The target is a Halobacillus protein containing a replicative helicase inhibitor G39P N-terminal domain, and the sequence used is: MKYDEAVEVLETMEELFNGKFKITKRKLDVFVPELERMAFIPVMEKLFDYAVVHPFPPTLSDIAVYEPKPNDHLEKMRQWDEEAAKVPEETKRLFEEKFNELLRKVSK

The binder is a nanobody, which starts out as: QVQLVESGGALVQPGGSLRLSCAASGFTFPILIMRWYRQAPGKEREWVAGMIVKLDYISYEDSVKGRFTISRDDARNTVYLQMNSLKPEDTAVYYCNVQSDGNYWGQGTQVTVSS

The predicted pose of the binder on its target:
């Protein structure tokens, strides 16, 4: 998210948790760089979901939703790993065996 | 000076309905968030429902969705929890929580669901 959006997240936290969360220069210096790596709309949604449940301010990890990095290749590999984790253990072993077999054929 | 008073807790049979009230008084700062929690014997306090007043943003714990409804009456400065299709698992002391210039808790109202 952009700098102005990161400040808006912090201002919303100060409003929702009045008296328990205060914006300071130290908090801006620490929180804004991390928020700039996150997606604004999803973070605001998590902030509202958190605030309706908890009477205390969140940490950044409680509301964090990171933007995809510019390397689509690595993201596709991570998505493949996540999909594989959803598959039963037996099916994973069979898939890995077929994949390794394919790699042997190509490497020749 | 700030007070939250819950009422409406009762003994009710499974499938019955209750309406809990939380009357707020003495607040000079706007009420920002209203929440309901409950605590069953031997269990930790758990969140039930909440509302961010300015946004009309409402959310429920999964086990009460479709059965419980949070609402407010600004003229009476009161928040309600309408509880329908009550189950024995809903037996607990129900607490109102209000976020304003600080966090405030009521003393609780007992709901018992038993045949």

Residues are numbered sequentially along each chain, not by an antibody scheme. Every structure here is a model, and every gain or loss in binding is calculated rather than observed in an experiment.

The site centers on a helical stretch of the target, where Phe48, Ala51, Val52 and Val53 offer a hydrophobic surface beside the acidic Asp49. A loop follows with His54 and Pro55, and Glu15 and Leu16 lie nearby on another helix.

In the starting nanobody, Ile52, Leu55 and Tyr57 of CDR2 gather around the target's Phe48. Arg35 of CDR1 hydrogen bonds to the backbone of Ala51 and His54, while the framework residues Tyr37 and Trp47 bond to the backbone of Val53 and Val52, respectively. We make replacements in the nanobody and compare each variant with the best design so far.

We begin with G50R+Y57H, in CDR2, and predicted binding is far weaker. Gly50 only grazed the target's Val52, while Tyr57 lay against Phe48, Asp49 and Val52 and hydrogen bonded to Asp49. The variant cannot be placed reliably on the target. Arginine may not fit where glycine sat, but the smaller ring at 57 could also contribute.

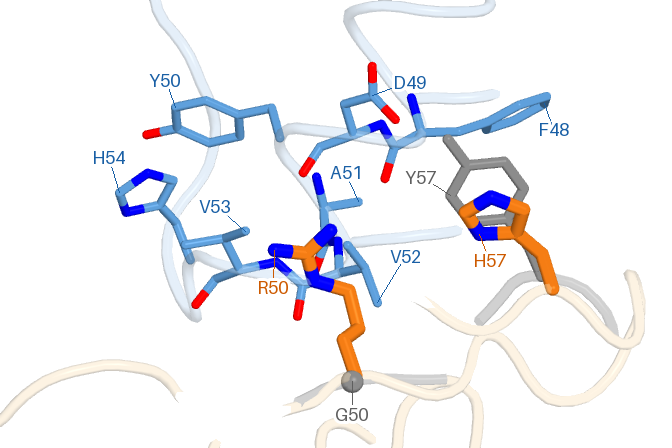
G50R+Y57H laid onto the earlier design's pose near target residues Phe48 to His54, with old side chains in gray, new ones in orange and the target in blue. The close-ups each come from a single predicted structure, whose polar contacts are dashed; only those that persist from model to model count as bonds in the text.

S100D, in CDR3, leaves predicted binding about the same. Serine and aspartate alike only brush the target's Asn18, so the position seems too peripheral for the charge to matter. New contacts from the nanobody's Ile52 and Gln99 to Leu16 bring no clear benefit, and we keep the serine.

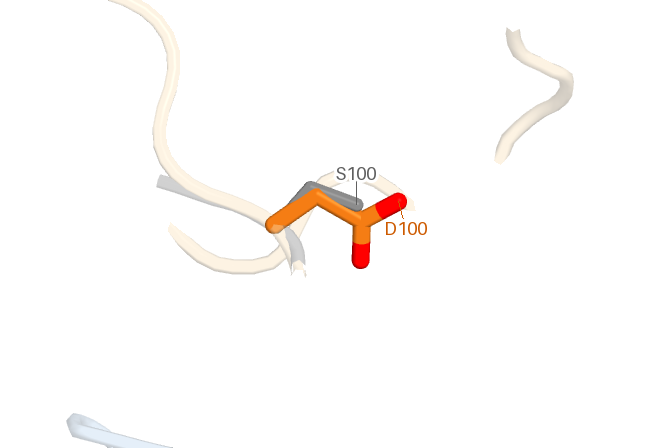
S100D, with no target residue near enough to be drawn.

The pair Y57L+N97G is disfavored by the calculation. Leu57 still reaches the target's Phe48 but gives up Val52 and Asp49, including a hydrogen bond its side chain cannot make. Gly97 loses a faint touch on Pro55, and the nanobody's Asn103 stops packing there too. The lost tyrosine is a plausible cause, though the two replacements are not separated.

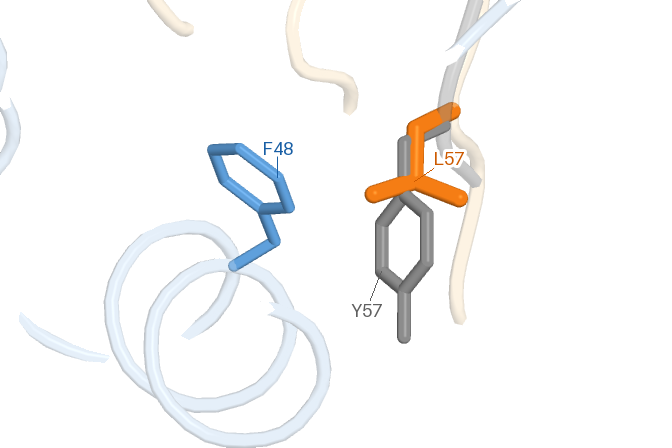
Y57L beside the target's Phe48, with the old binder laid onto the new pose.

With L55W, in CDR2, predicted binding is stronger. Leucine met only the target's Phe48, whereas tryptophan spans Phe48 and Leu16. The nanobody's Lys54 also comes to rest on Glu15, and Gln99 bonds to the backbone of Leu16. The broad indole ring probably helps by covering hydrophobic surface on both helices. This becomes the best design so far.

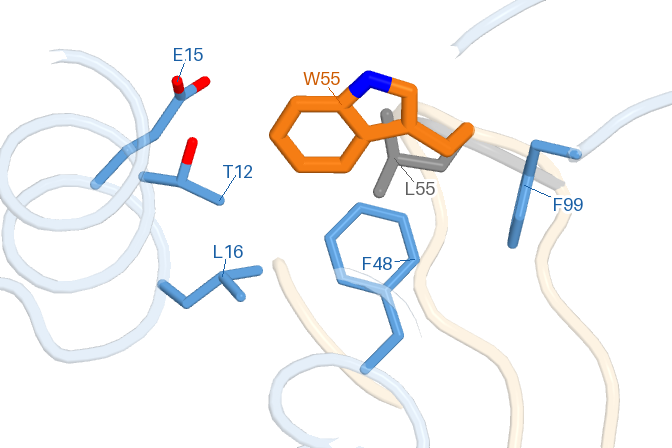
L55W among the target's Thr12, Glu15, Leu16, Phe48 and Phe99, with the old binder laid onto the new pose.

On that background, L32R+I52L is a better predicted binder. Ile52 touched the target's Phe48 and Val52, and leucine, the same size but branched farther from the backbone, adds Leu16 and Ala51. Arg32, in CDR1, only skims Glu15 and Asn18 in this model, although its charge suits the glutamate. Nearby, the nanobody's Ile33 shifts from Ala51 to Leu16, and Trp55 gains Glu15. Fuller packing may explain the gain, but neither replacement can claim it alone. Both are carried forward.

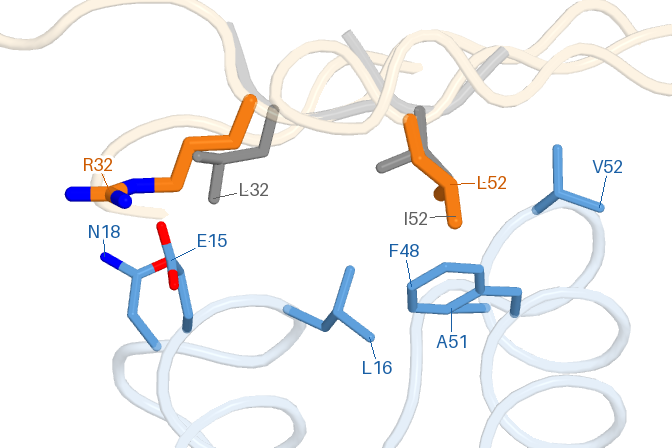
L32R+I52L with the target's Glu15, Leu16, Asn18, Phe48, Ala51 and Val52.

Next comes Y57W+S59R+D101S, which is predicted to stabilize the complex. Trp57 keeps the tyrosine's contact with Phe48 and its hydrogen bond to Asp49, trading Val52 for packing on Glu45 and Asp49. Arg59, in CDR2, rests on Val52 as serine did and adds a salt bridge to Asp49. Position 101, in CDR3, hardly reaches Asn18 before or after. The new contacts point to 57 and 59, though removing a negative charge may also help against an acidic site. All three join the best design so far.

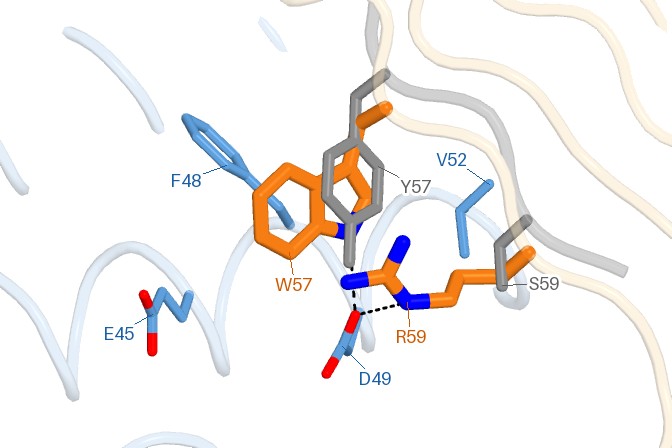
Y57W+S59R with the target's Glu45, Phe48, Asp49 and Val52.

R35I+L52Y+R59G scores far below that design, and no dependable pose emerges. Isoleucine cannot make Arg35's hydrogen bonds to the target backbone, glycine cannot make Arg59's salt bridge, and tyrosine brings a larger, polar-tipped ring into Leu52's hydrophobic niche. Any of these could be responsible.

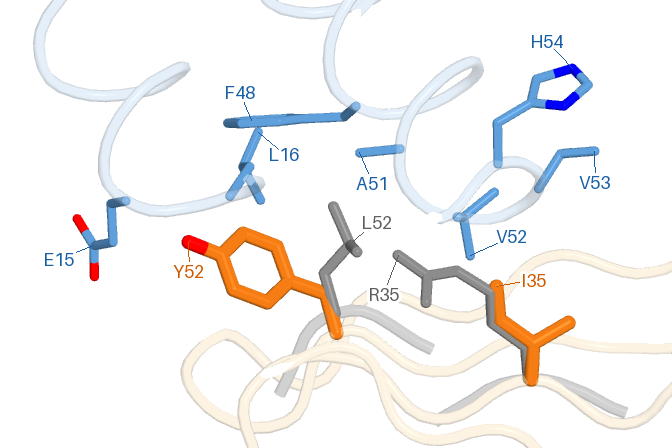
R35I+L52Y laid onto the earlier design's pose, near the target's Glu15, Leu16, Phe48 and Ala51 to His54.

For I33T, in CDR1, the calculation shows no real preference. Isoleucine packed against the target's Leu16, while the smaller, more polar threonine just grazes Leu16 and Ala51. The nanobody's Gln99 loses its bond to Leu16, and the backbone of Ser100 gains one to Asn18. Either these changes offset each other or this packing counts for little. Ile33 stays.

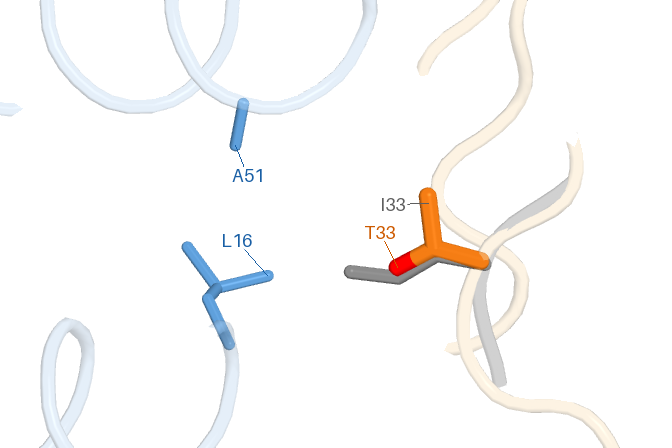
I33T near the target's Leu16 and Ala51, with the old binder laid onto the new pose.

G50K is strongly disfavored by the calculation. As with arginine earlier, the model finds no convincing placement, and this time nothing else has changed. Gly50 makes little contact itself, but it lies close to the target's Val52. Its likely value is the room it leaves, which a long, charged side chain would take away.

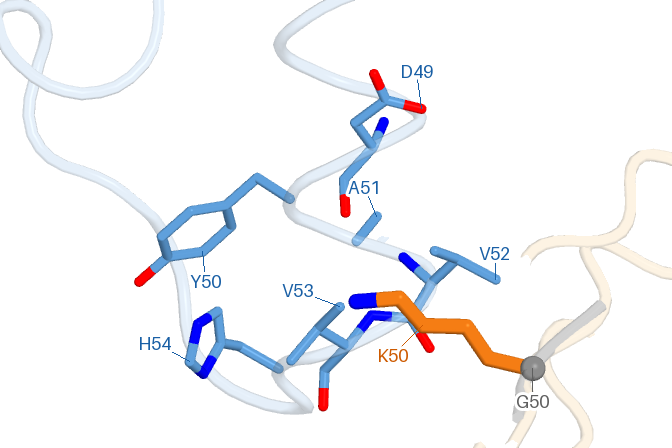
G50K laid onto the earlier design's pose, beside target residues Asp49 to His54.

R35F gives a poorer predicted binder. Phenylalanine packs on the target's Val52 and Val53, but it loses Pro55 and cannot donate arginine's hydrogen bonds to the backbone of Ala51 and His54. The nanobody's Tyr37 and Gln99 lose backbone bonds as well, and Trp47 no longer packs on Val52. Hydrophobic bulk seems unable to replace polar anchoring at this end of the helix.

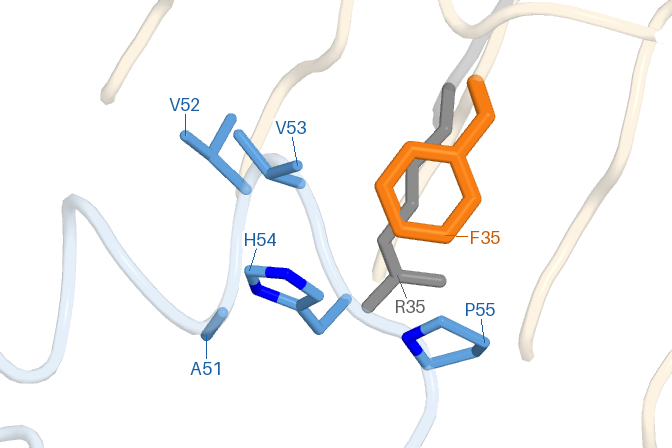
R35F with target residues Ala51 to Pro55.

I33V+L52I scores about level with the best design so far. Val33 has only light contact where isoleucine packed on the target's Leu16. Ile52 lets go of Ala51 but retains Leu16, Phe48 and Val52. Modest aliphatic swaps appear tolerated here, which cautions against giving Leu52 all the credit for the earlier gain. Neither replacement is kept.

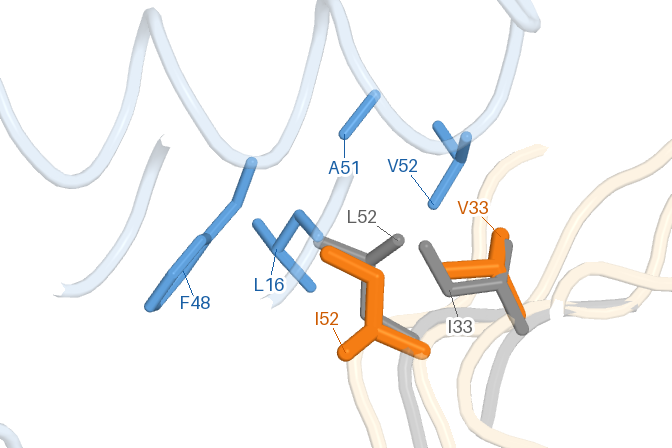
I33V+L52I with the target's Leu16, Phe48, Ala51 and Val52, the old binder laid onto the new pose.

With R35K+W55V, predicted binding is much weaker. Lys35 preserves the backbone bonds to Ala51 and His54 in this model, but loses Pro55. Trp55 had come to cover the target's Thr12, Glu15, Leu16 and Phe48, and valine holds on to none of them. The nanobody's Leu52 also slips off Leu16 and Ala51. A new salt bridge from Arg32 to Glu15 evidently does not make up for these losses.

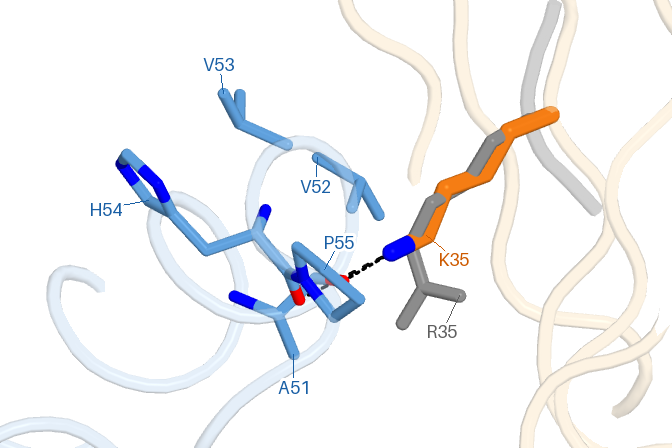
R35K beside target residues Ala51 to Pro55, with the old binder laid onto the new pose.

I33Y+L52F+Q99D is predicted to destabilize the complex greatly. Tyr33 exchanges packing on the target's Leu16 for a hydrogen bond to the backbone of Glu15. Phe52 meets the same residues as leucine did, while Asp99, in CDR3, loses glutamine's bonds to the backbone of Glu15 and Leu16. The contacts alone do not readily explain so large a drop, and crowding by two new rings is one possibility.

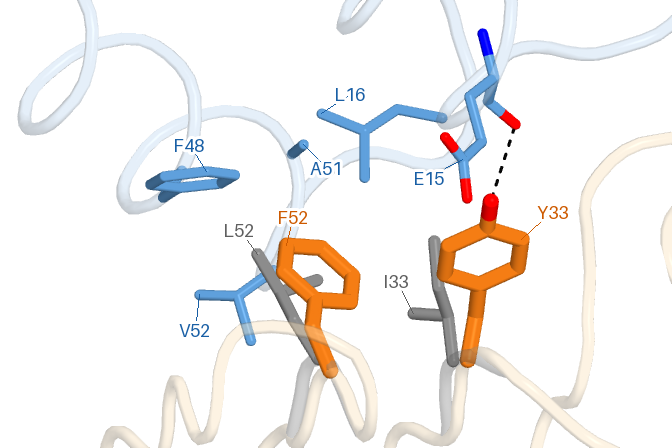
I33Y+L52F with the target's Glu15, Leu16, Phe48, Ala51 and Val52.

R32K makes little difference to predicted binding. In the best design so far, Arg32 hydrogen bonds to the backbone of the target's Glu15, whereas lysine finds no lasting partner. That bond appears dispensable, at least while the positive charge remains. We stay with arginine.

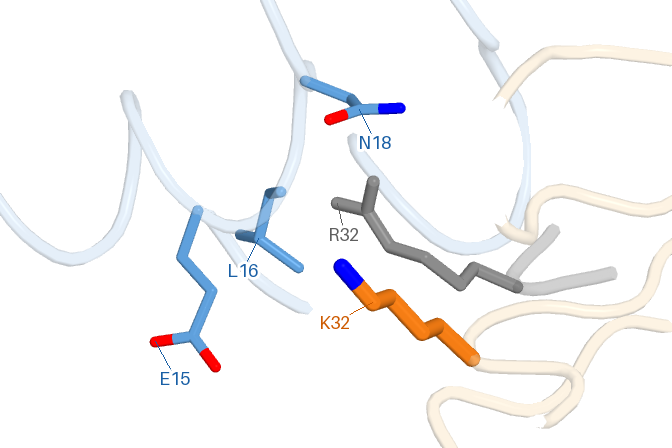
R32K near the target's Glu15, Leu16 and Asn18.

K54R, in CDR2, is neither favored nor disfavored. Both side chains lie against the target's Glu15 and form a salt bridge with it, so either long, positive residue seems to serve. Lys54 is retained.

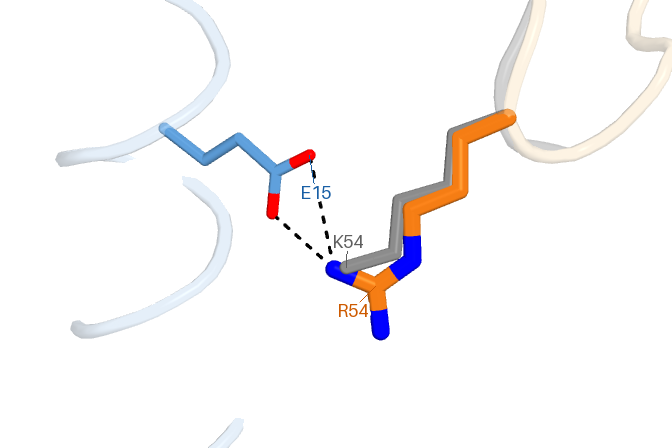
K54R beside the target's Glu15, with the old binder laid onto the new pose.

W57N scores below the best design so far. Tryptophan covered the target's Glu45, Phe48 and Asp49 and hydrogen bonded to Asp49, while asparagine only brushes Phe48 and Val52. Asparagine is also a hydrogen bond donor, but it probably lacks the reach and surface that tyrosine and tryptophan supply.

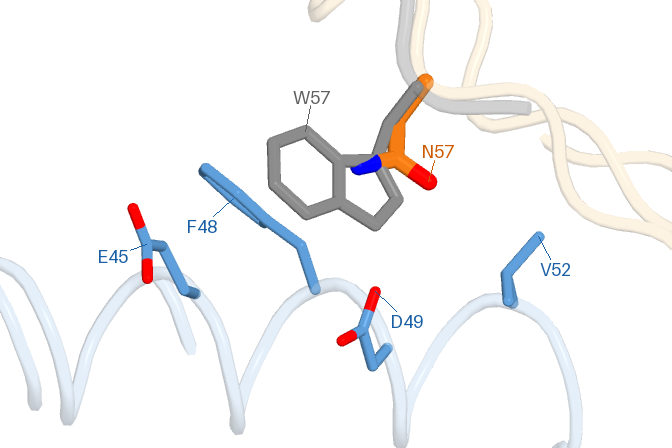
W57N with the target's Glu45, Phe48, Asp49 and Val52.

After W55K, predicted binding is weaker. Of tryptophan's partners on the target, lysine keeps only Phe48. The nanobody's Leu52 again loses Leu16 and Ala51, and the salt bridge to Glu15 passes from Lys54 to Arg32. Together with the leucine and valine seen here, this suggests that the large ring both covers the patch and supports its neighbors' packing.

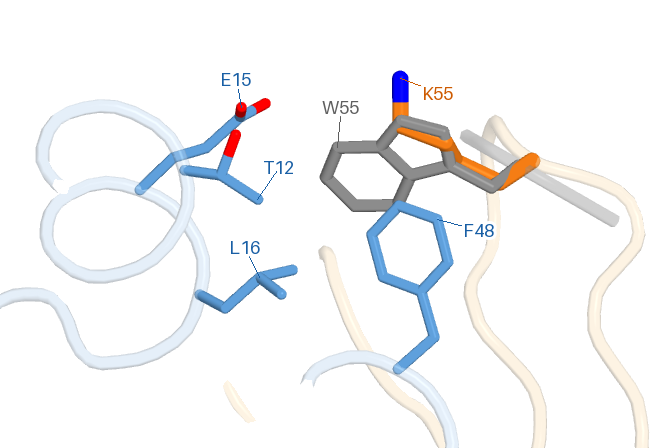
W55K with the target's Thr12, Glu15, Leu16 and Phe48.

Q99D+S101T leaves predicted binding essentially unchanged and is not adopted. Asp99 gives up the bonds to the backbone of the target's Glu15 and Leu16, and Thr101 loses a marginal touch on Asn18. Since Q99D is tolerated here, the large drop with I33Y+L52F+Q99D more likely came from one or both aromatic replacements.

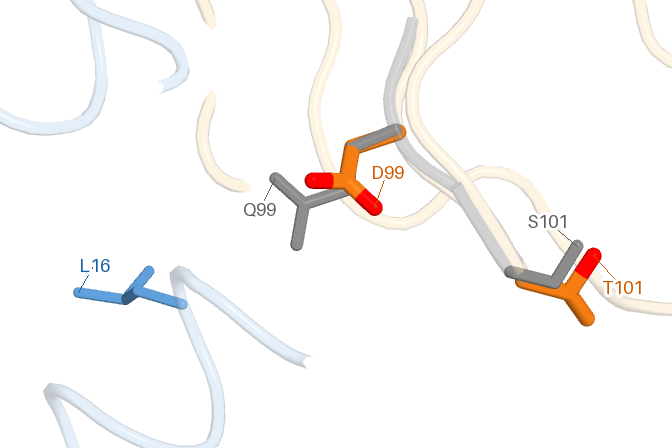
Q99D+S101T near the target's Leu16, with the old binder laid onto the new pose.

R35K on its own is disfavored by the calculation. Here lysine bonds to the backbone of the target's Val53 instead of Ala51 and His54, and the packing on Val52 and Pro55 is gone. Positive charge is apparently not enough, and arginine's flat, forked tip probably matters for bonding and packing at once. The drop is smaller than with R35K+W55V, suggesting that W55V added a cost of its own.

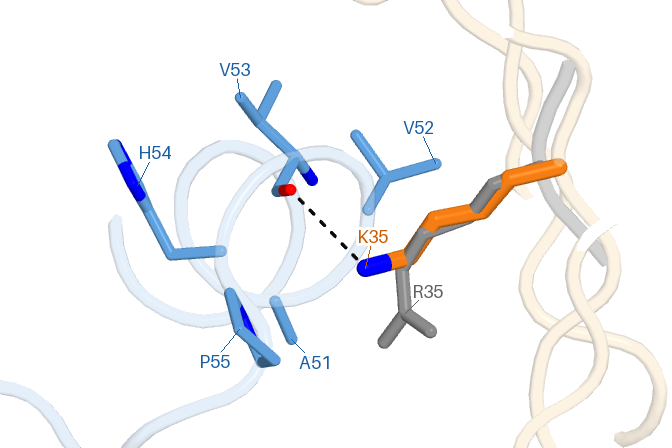
R35K beside target residues Ala51 to Pro55, with the old binder laid onto the new pose.

The best design overall therefore carries L32R+I52L+L55W+Y57W+S59R+D101S. Its predicted binding is far stronger than that of the starting nanobody, and its interface is modelled with confidence.

Its sequence is: QVQLVESGGALVQPGGSLRLSCAASGFTFPIRIMRWYRQAPGKEREWVAGMLVKWDWIRYEDSVKGRFTISRDDARNTVYLQMNSLKPEDTAVYYCNVQSSGNYWGQGTQVTVSS

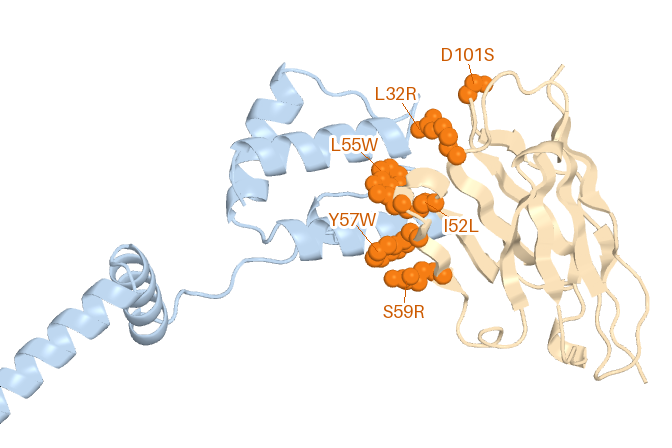
The whole final complex, with the target in pale blue, the binder in pale orange and the side chains that differ from the start as orange spheres.

So what does this target want? The predictions favor broad hydrophobic cover over its Leu16, Phe48 and Val52, with tryptophan at nanobody position 55, leucine or isoleucine at 52, and a large aromatic at 57 that can hydrogen bond to Asp49. They favor arginine at 35 to engage the backbone of Ala51 and His54, and glycine at 50 to leave room. Framework Tyr37 and Trp47 contribute contacts, though neither was varied. Positive side chains at 54 and 59 pair with the target's Glu15 and Asp49 in the models, but the worth of those salt bridges was never isolated.

Positions 32, 33 and 99 to 101 tolerate modest replacements. What the calculations argue against is a long, charged side chain at 50, giving up Arg35 even for lysine, shrinking the rings at 55 or 57, and, less certainly, adding aromatic bulk at 33 or 52.